Reading a Minibinder Interface on an SH2 Domain-Containing Protein

The target, an SH2 domain-containing protein from Tigriopus californicus, possibly one domain of it: MGSGFSVDKETYIAKENFTPLVGESDDPNNKVLKIRKGDKLILKRAIPPNDPGPSDDGKWKAPPDYERHREALEDFGDKVYYMMNTRTKQKGFIPRSYVAKDGTLECQDWYFGNTKRTQAMHFLSYPFNTDGSFLVRDSEKPDCYALTIKVFQNSKFTCKNYLIKQDHGKTFYISER

The starting design, a 70-residue minibinder: MEPSIQLRRKKREAIVRDEDTGEVIILKVDDLDEAFEKIYEFFGADNPENKRRAWKAAQLLYQLLQREEQ

Co-folded model of the target and the binder:
Amino acid sequence: MGSGFSVDKETYIAKENFTPLVGESDDPNNKVLKIRKGDKLILKRAIPPNDPGPSDDGKWKAPPDYERHREALEDFGDKVYYMMNTRTKQKGFIPRSYVAKDGTLECQDWYFGNTKRTQAMHFLSYPFNTDGSFLVRDSEKPDCYALTIKVFQNSKFTCKNYLIKQDHGKTFYISER
Amino acid sequence: MEPSIQLRRKKREAIVRDEDTGEVIILKVDDLDEAFEKIYEFFGADNPENKRRAWKAAQLLYQLLQREEQ
């Protein structure tokens, strides 16, 4: 008879580790969530409260200890989630940039979103990026992505850019045409 | 283990944590060239694993800062 409960609809994946640091974790009431890359997380509330999200009674309700943690959260910026980590069962706040909705490109380390071509080439130009280092980003062309890749040819590094198209909504391919 | 970063956006600082040792370094992020250099010094570049962790921290810092500009 447990099937009658409302279930949280939104599952997220931790893109990166996030460990509250000693200065922020030496308060025994600090509820900033610790996550490991790959953790499955259930969204409880988006903060600020105007964002869509489930609630138990259909009204926005401040998560437990929200006001106590408000000042610590200022350093993260304006946008956090209040989430439950399914591995640990702990609930807490996490900056939105550390998680991505399950099943989206944002889960992928190589996806840089709306990063522009020149920004992508600049990042890849750093010496720590080697031959074959790449990223995928949004394209200015609708319904397309772009691949930017660092290559070593003729004794020098250059970046190549390719358009990624979706074939009838099913598969992606690199277009030279 | 993958390193982690806590970005302090108002202070323009990044706290980079080595998850294997628990050690941290605090960086100013106004000059990315300097910040990346300090990340590499922090992890060390004496073997492939340290280079990989430094690379991952640099990538993560860059991605977090890009989100700030949006």

The target's site includes the loop from Lys15 to Leu21, the acidic stretch leading into Phe76, the helical Ser97 and Tyr98, and a surface running from Asp109 to Asn129 that is rich in aromatic rings. Every structure and binding effect described here comes from computation, not experiment. Mutations are always in the binder, and each variant is compared with the working design, the best so far.

What happens if Trp55 goes to Gln and Leu60 to Gln? Both sit in the second helix, where Trp55 rests on target Phe128 and hydrogen-bonds to Asn129, while Leu60 lies against target Glu16.

Result: The calculation favors this variant, which becomes the working design. Gln55 keeps the tryptophan's partners, and Gln60 adds a hydrogen bond to Glu16. An amide probably suits that carboxylate better than leucine does, though neither mutation is tested alone.

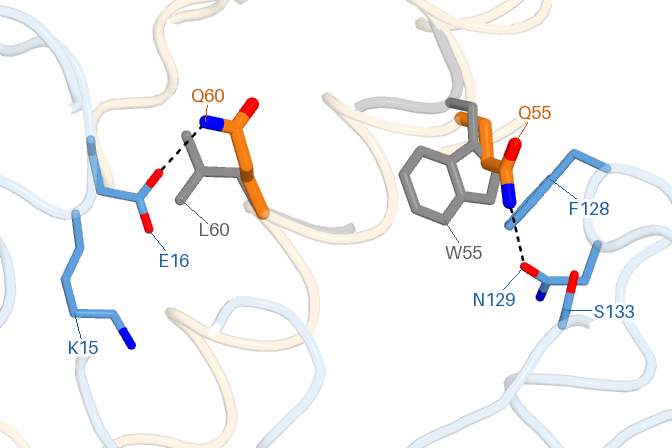
Trp55 to Gln and Leu60 to Gln near target Glu16, Phe128 and Asn129, with old side chains gray, new ones orange and target residues blue. Throughout, dashed lines are the polar contacts of just the one model drawn; some don't hold up in repeat predictions, and the text doesn't count them.

How about Tyr62 to Ile with Gln66 to His, along the same helix? Tyr62 lies against target Phe112 and Phe123 and hydrogen-bonds to the Gln119 backbone; Gln66 grazes target Thr115 and Gln119.

Result: The variant is inferior by the score. His66 meets Thr115, but Ile62 retains only Phe123. A short, branched side chain may be unable to span both rings.

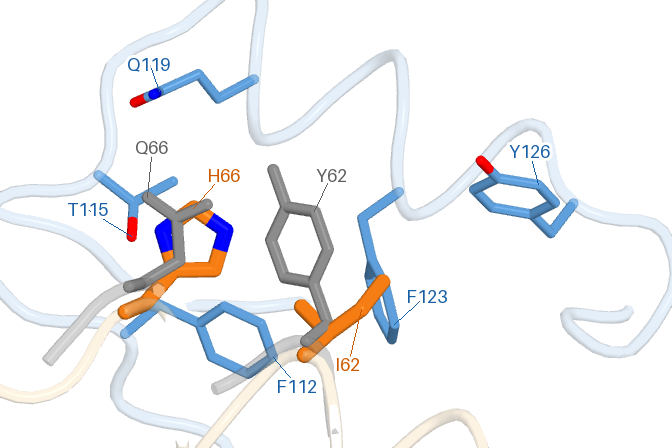
Tyr62 to Ile and Gln66 to His beside target Phe112, Thr115, Gln119 and Phe123.

What does a charge reversal, Lys10 to Glu, do? This loop lysine forms a salt bridge with target Glu74.

Result: The score is about level, and the working design stays. Glu10 finds no lasting partner, so the bridge appears dispensable, perhaps because water competes for these charges.

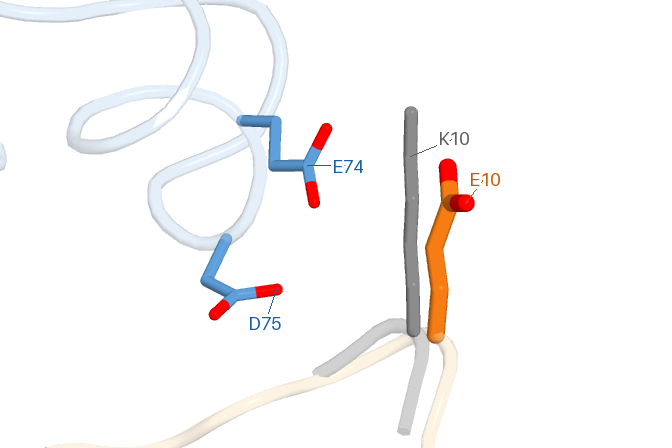
Lys10 to Glu near target Glu74 and Asp75.

And Arg67 to Glu with Glu69 to Tyr, at the end of the second helix? Arg67 forms a salt bridge with target Glu16 and hydrogen-bonds to the Ser97 backbone, although it lies against the positive Lys15. Glu69 is near the similarly charged target Asp78.

Result: This is expected to be a weaker binder. Glu67 loses steady contact, and Tyr69 only brushes target Arg96 and Ser97. Relieving the repulsions apparently does not repay the loss of the arginine's bonds.

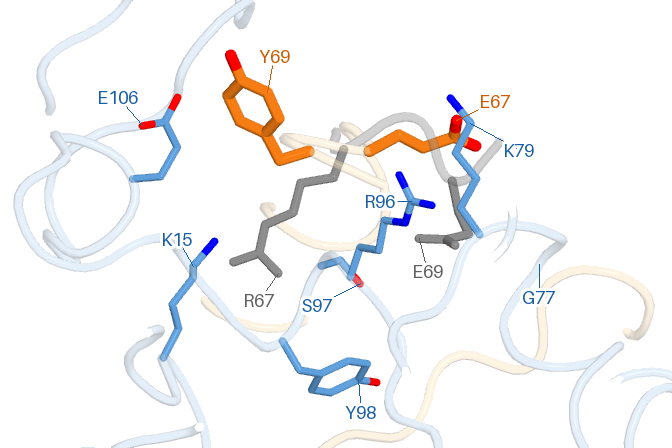
Arg67 to Glu and Glu69 to Tyr near target Lys15, Arg96, Ser97 and Tyr98.

What about Arg67 to Asp alone, at that same position among target Lys15, Glu16 and Ser97?

Result: The calculation disfavors it. Asp67 forms a salt bridge with Lys15 but gives up Glu16 and Ser97. Arginine's reach and hydrogen-bond donors seem to be worth more than the new charge pair.

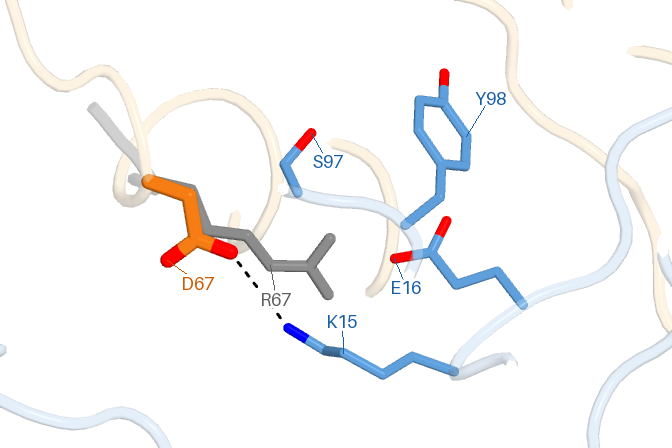
Arg67 to Asp beside target Lys15, Glu16 and Ser97.

How does Glu19 to Tyr fare? This loop glutamate only skims target Asn17 and Thr19.

Result: The prediction hardly moves, and the mutation is dropped. Tyr19 settles against Asn17, while binder Arg17 loses target Thr19 and other contacts shift. The gains and losses may cancel.

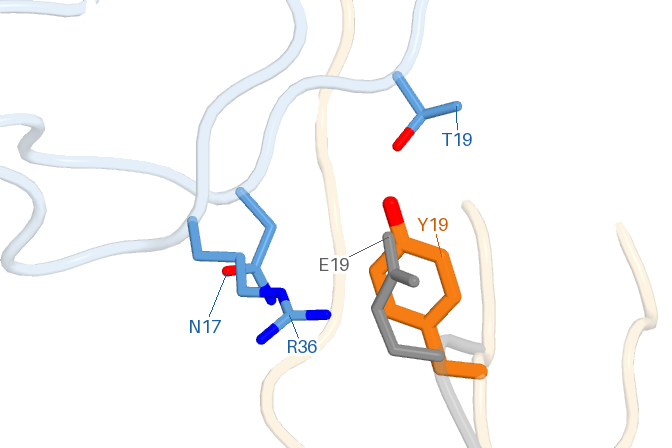
Glu19 to Tyr near target Asn17, Thr19 and Arg36.

What follows from Tyr40 to Gln, in the first helix? The tyrosine leans on target Phe128.

Result: The variant is superior by the score and becomes the working design. Gln40 scarcely reaches Phe128, while binder Ile15 picks up target Leu21 elsewhere. These contacts do not clearly explain the gain.

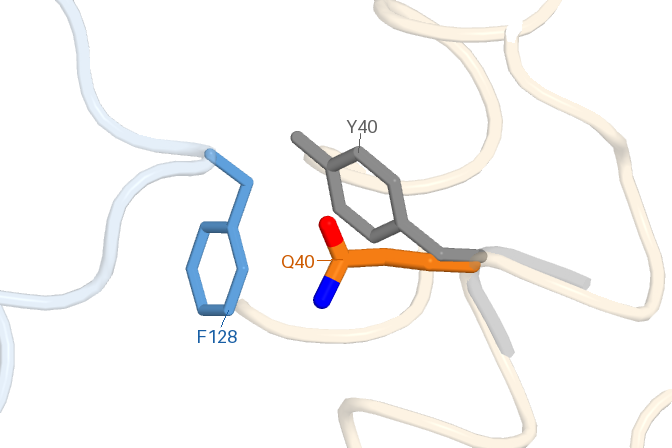
Tyr40 to Gln beside target Phe128.

What if Ile5 goes to Tyr and Arg67 to Leu? Ile5, in the first strand, makes a backbone hydrogen bond to target Tyr98. Arg67 sits near target Lys15 and bonds to the Ser97 backbone.

Result: A much weaker binder is expected. Tyr5 preserves the backbone bond, but Leu67 makes only glancing contact, and binder Arg9 loses links to target Phe76, Asp78 and Ser97. Leucine cannot donate arginine's hydrogen bond, which probably contributes, though Tyr5 may share the blame.

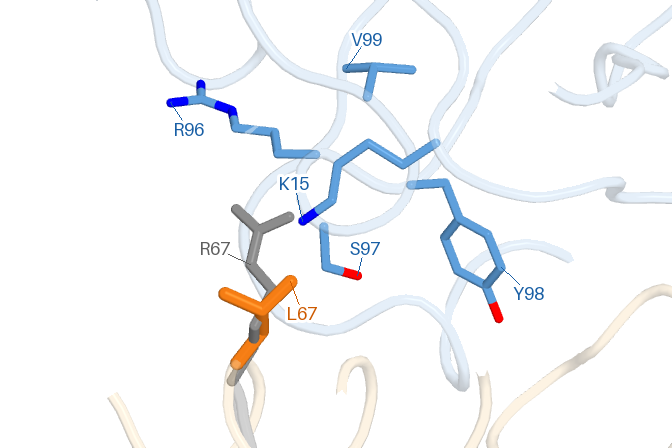
Arg67 to Leu near target Lys15, Ser97 and Tyr98.

How do Lys10 to Ala and Ala58 to Gln behave together? Lys10 now just grazes target Glu74, Asp75 and Gly77, while Ala58, in the second helix, sits against target Phe128.

Result: The pair is strongly disfavored by the calculation. Ala10 makes a backbone bond to Asp75 and Gln58 still meets Phe128, but binder Arg9 loses bonds to target Phe76 and Ser97, and binder Lys11 its salt bridge to Asp75. Crowding at 58 or a shifted loop could be responsible.

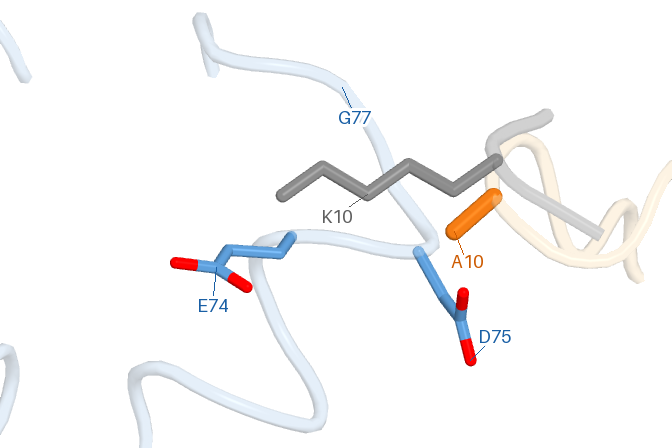
Lys10 to Ala near target Glu74, Asp75 and Gly77.

What about two loop mutations, Lys10 to Ile and Glu19 to Ser? Lys10 lightly touches the target's acidic stretch, and Glu19 here hydrogen-bonds to target Thr19.

Result: By the score this variant is far inferior. It cannot be placed reliably on the target, so there are no contacts to explain why. Each position tolerated a different substitution earlier, but that evidently does not extend to this pair.

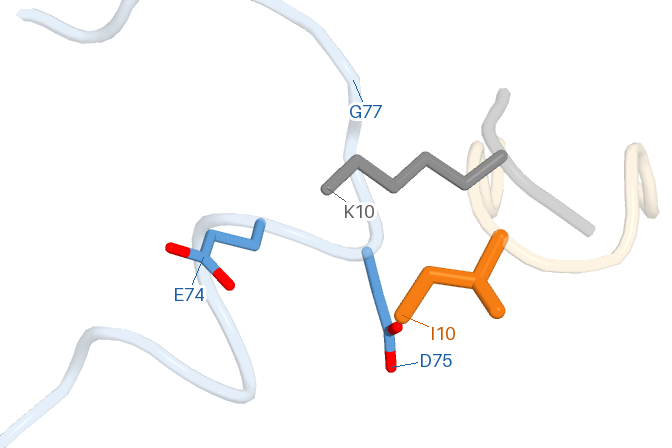
Lys10 to Ile, laid onto the earlier design's pose, near target Glu74, Asp75 and Gly77.

Where do Leu7 to Phe and Tyr62 to Gly lead? Leu7, in the first strand, bonds through its backbone to target Tyr98. Tyr62 covers target Phe112 and Phe123 and bonds to the Gln119 backbone.

Result: Predicted binding is much weaker. Phe7 keeps the backbone bond, but Gly62 hardly touches either ring, and binder Ile5 and Arg9 lose contacts too. Glycine likely leaves a hollow and loosens the helix, although Phe7 may also matter.

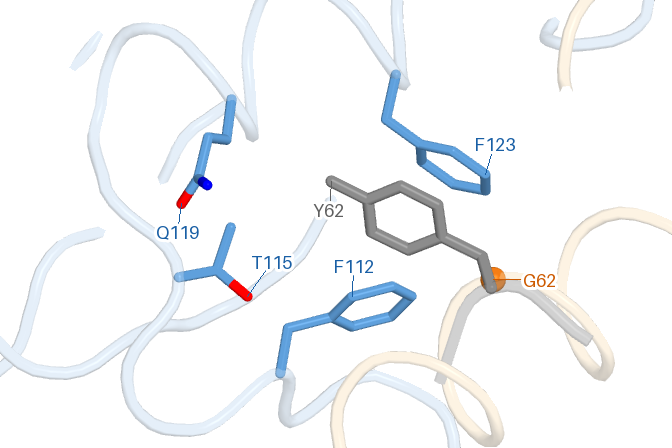
Tyr62 to Gly beside target Phe112, Thr115, Gln119 and Phe123.

And Lys51 to Ile with Tyr62 to Phe, both in the second helix? Lys51 has no regular partner, while Tyr62 has its contacts with target Phe112, Phe123 and Gln119.

Result: This is expected to be a stronger binder, and it becomes the working design. Ile51 reaches target Phe128. Phe62 loses the Gln119 bond but holds both rings and adds target Thr115. Better nonpolar coverage is the likely reason, with the credit undivided between the mutations.

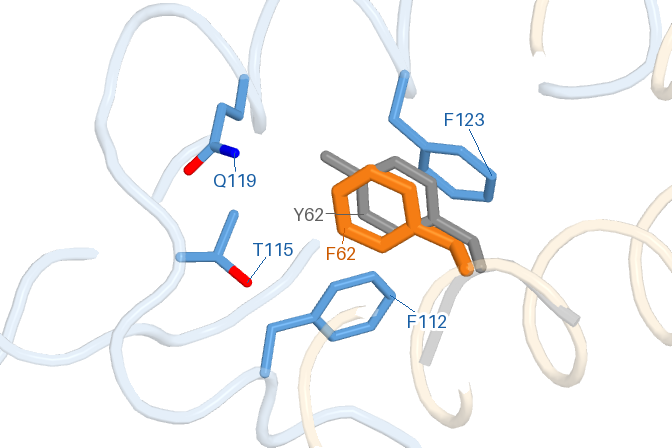
Tyr62 to Phe beside target Phe112, Thr115, Gln119 and Phe123.

What comes of Pro3 to Val with Glu69 to Ala? These residues lie near opposite ends of the binder, and neither has steady target contact.

Result: The calculation shows no real preference, so neither is kept. Both new residues stay clear of the target. Binder Glu68 gains a bond to target Ser97 as Arg9 loses one, and binder Glu2 loses its salt bridge to target Lys37.

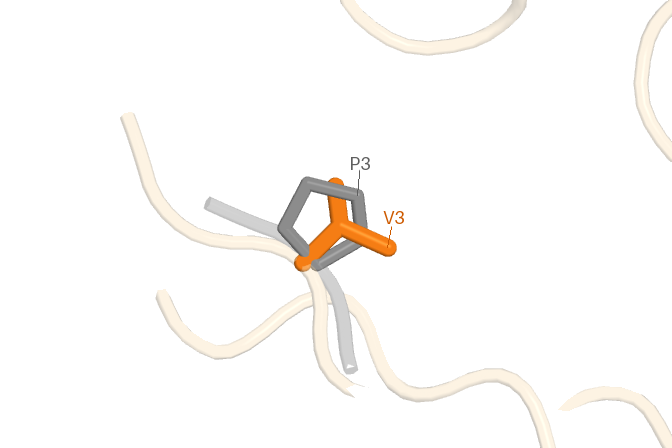
Pro3 to Val, with no target residue close enough to be drawn.

What does Pro3 to Val do alone, replacing only that unengaged loop proline?

Result: It is heavily disfavored by the calculation. Val3 brushes target Asn17, and binder Glu2 and Arg9 lose the same bonds as in the previous variant. Since those losses were tolerated there, the contacts do not account for the difference.

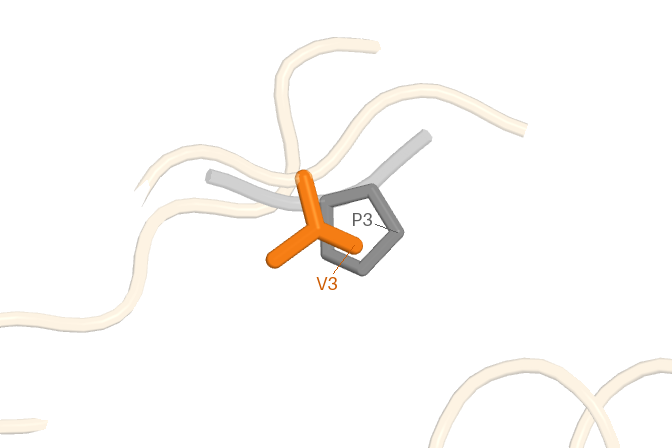
Pro3 to Val, with the old binder laid onto the new pose and no target residue close enough to be drawn.

How about Asp20 to Glu in a loop and Leu27 to Val in the third strand? Neither original residue engages the target consistently.

Result: The score is essentially unchanged, and both are set aside. The replacements also stay off the interface, as might be expected of conservative swaps there.

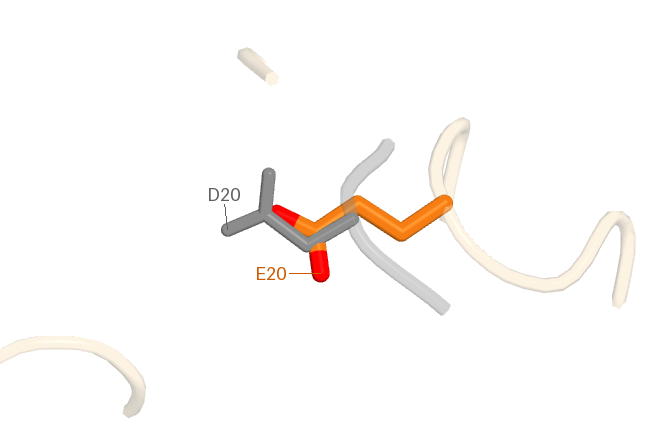
Asp20 to Glu, with no target residue close enough to be drawn.

What if Arg9 goes to Tyr and Gln55 to Ile? Arg9 pairs backbone to backbone with target Asp75, lies against Phe76, and bonds to Ser97 and the Phe76 backbone. Gln55 touches target Phe128 and hydrogen-bonds to Asn129.

Result: The variant proves markedly inferior by the score. Tyr9 barely reaches Asp75, Ile55 keeps only Phe128, and binder Ile51 slips off that ring. Losing hydrogen bonds in two separate regions probably hurts, but their shares are unknown.

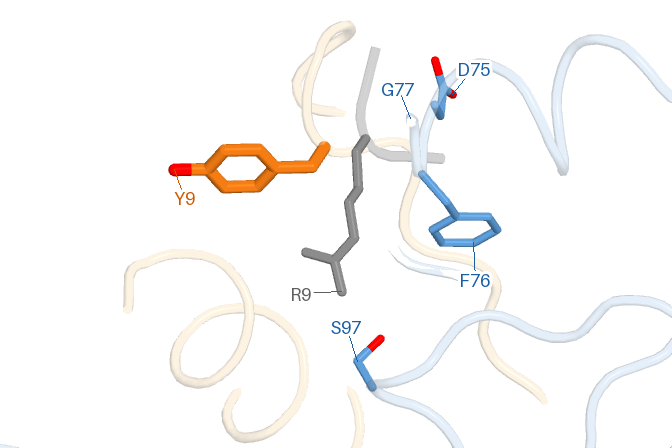
Arg9 to Tyr near target Asp75, Phe76, Gly77 and Ser97.

What about Arg9 to Val with Ile15 to Val? Arg9 has the same partners, target Asp75, Phe76 and Ser97, and Ile15, in the second strand, rests on target Leu21.

Result: Predicted binding is about equal, so the working design stands. Val9 keeps the backbone pairing with Asp75 and lies against target Phe76 and Gly77, while Val15 still meets Leu21. This suggests that backbone placement at 9 matters more than charge.

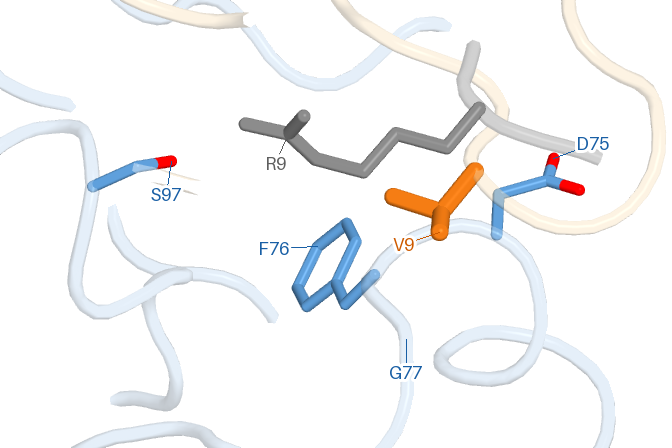
Arg9 to Val near target Asp75, Phe76, Gly77 and Ser97.

The best design overall carries Tyr40 to Gln, Lys51 to Ile, Trp55 to Gln, Leu60 to Gln and Tyr62 to Phe. The calculation favors it greatly over the start and models its interface with confidence.

Its sequence: MEPSIQLRRKKREAIVRDEDTGEVIILKVDDLDEAFEKIQEFFGADNPENIRRAQKAAQQLFQLLQREEQ

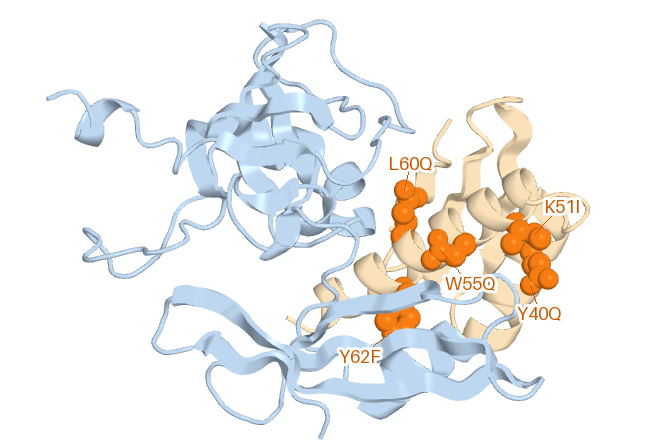
The whole final complex, with the target pale blue, the binder pale orange and the side chains that differ from the start as orange spheres.

So what does this target want? The predictions favor nonpolar cover for its aromatic surface: an aromatic ring at binder position 62 across target Phe112 and Phe123, and binder Phe36, Ile51 and a small Ala58 around target Phe128. Not every ring there is needed, since glutamine is preferred to tyrosine at 40.

Around that surface, the predictions favor hydrogen-bonding side chains: binder Gln55 at target Asn129, Gln60 beside target Glu16, and Arg67 reaching target Glu16 and Ser97. Binder Gln59 and Gln63, never varied, bond to the target's Asp109 backbone. At binder position 9, arginine and valine both preserve the backbone pairing with target Asp75.

The calculation discourages shortening Arg67 to an acid or replacing Pro3 with valine alone. With less certainty, because they came in pairs, it also discourages glycine or isoleucine at 62, leucine at 67, tyrosine at 9, isoleucine at 55, glutamine at 58, and alanine or isoleucine at 10.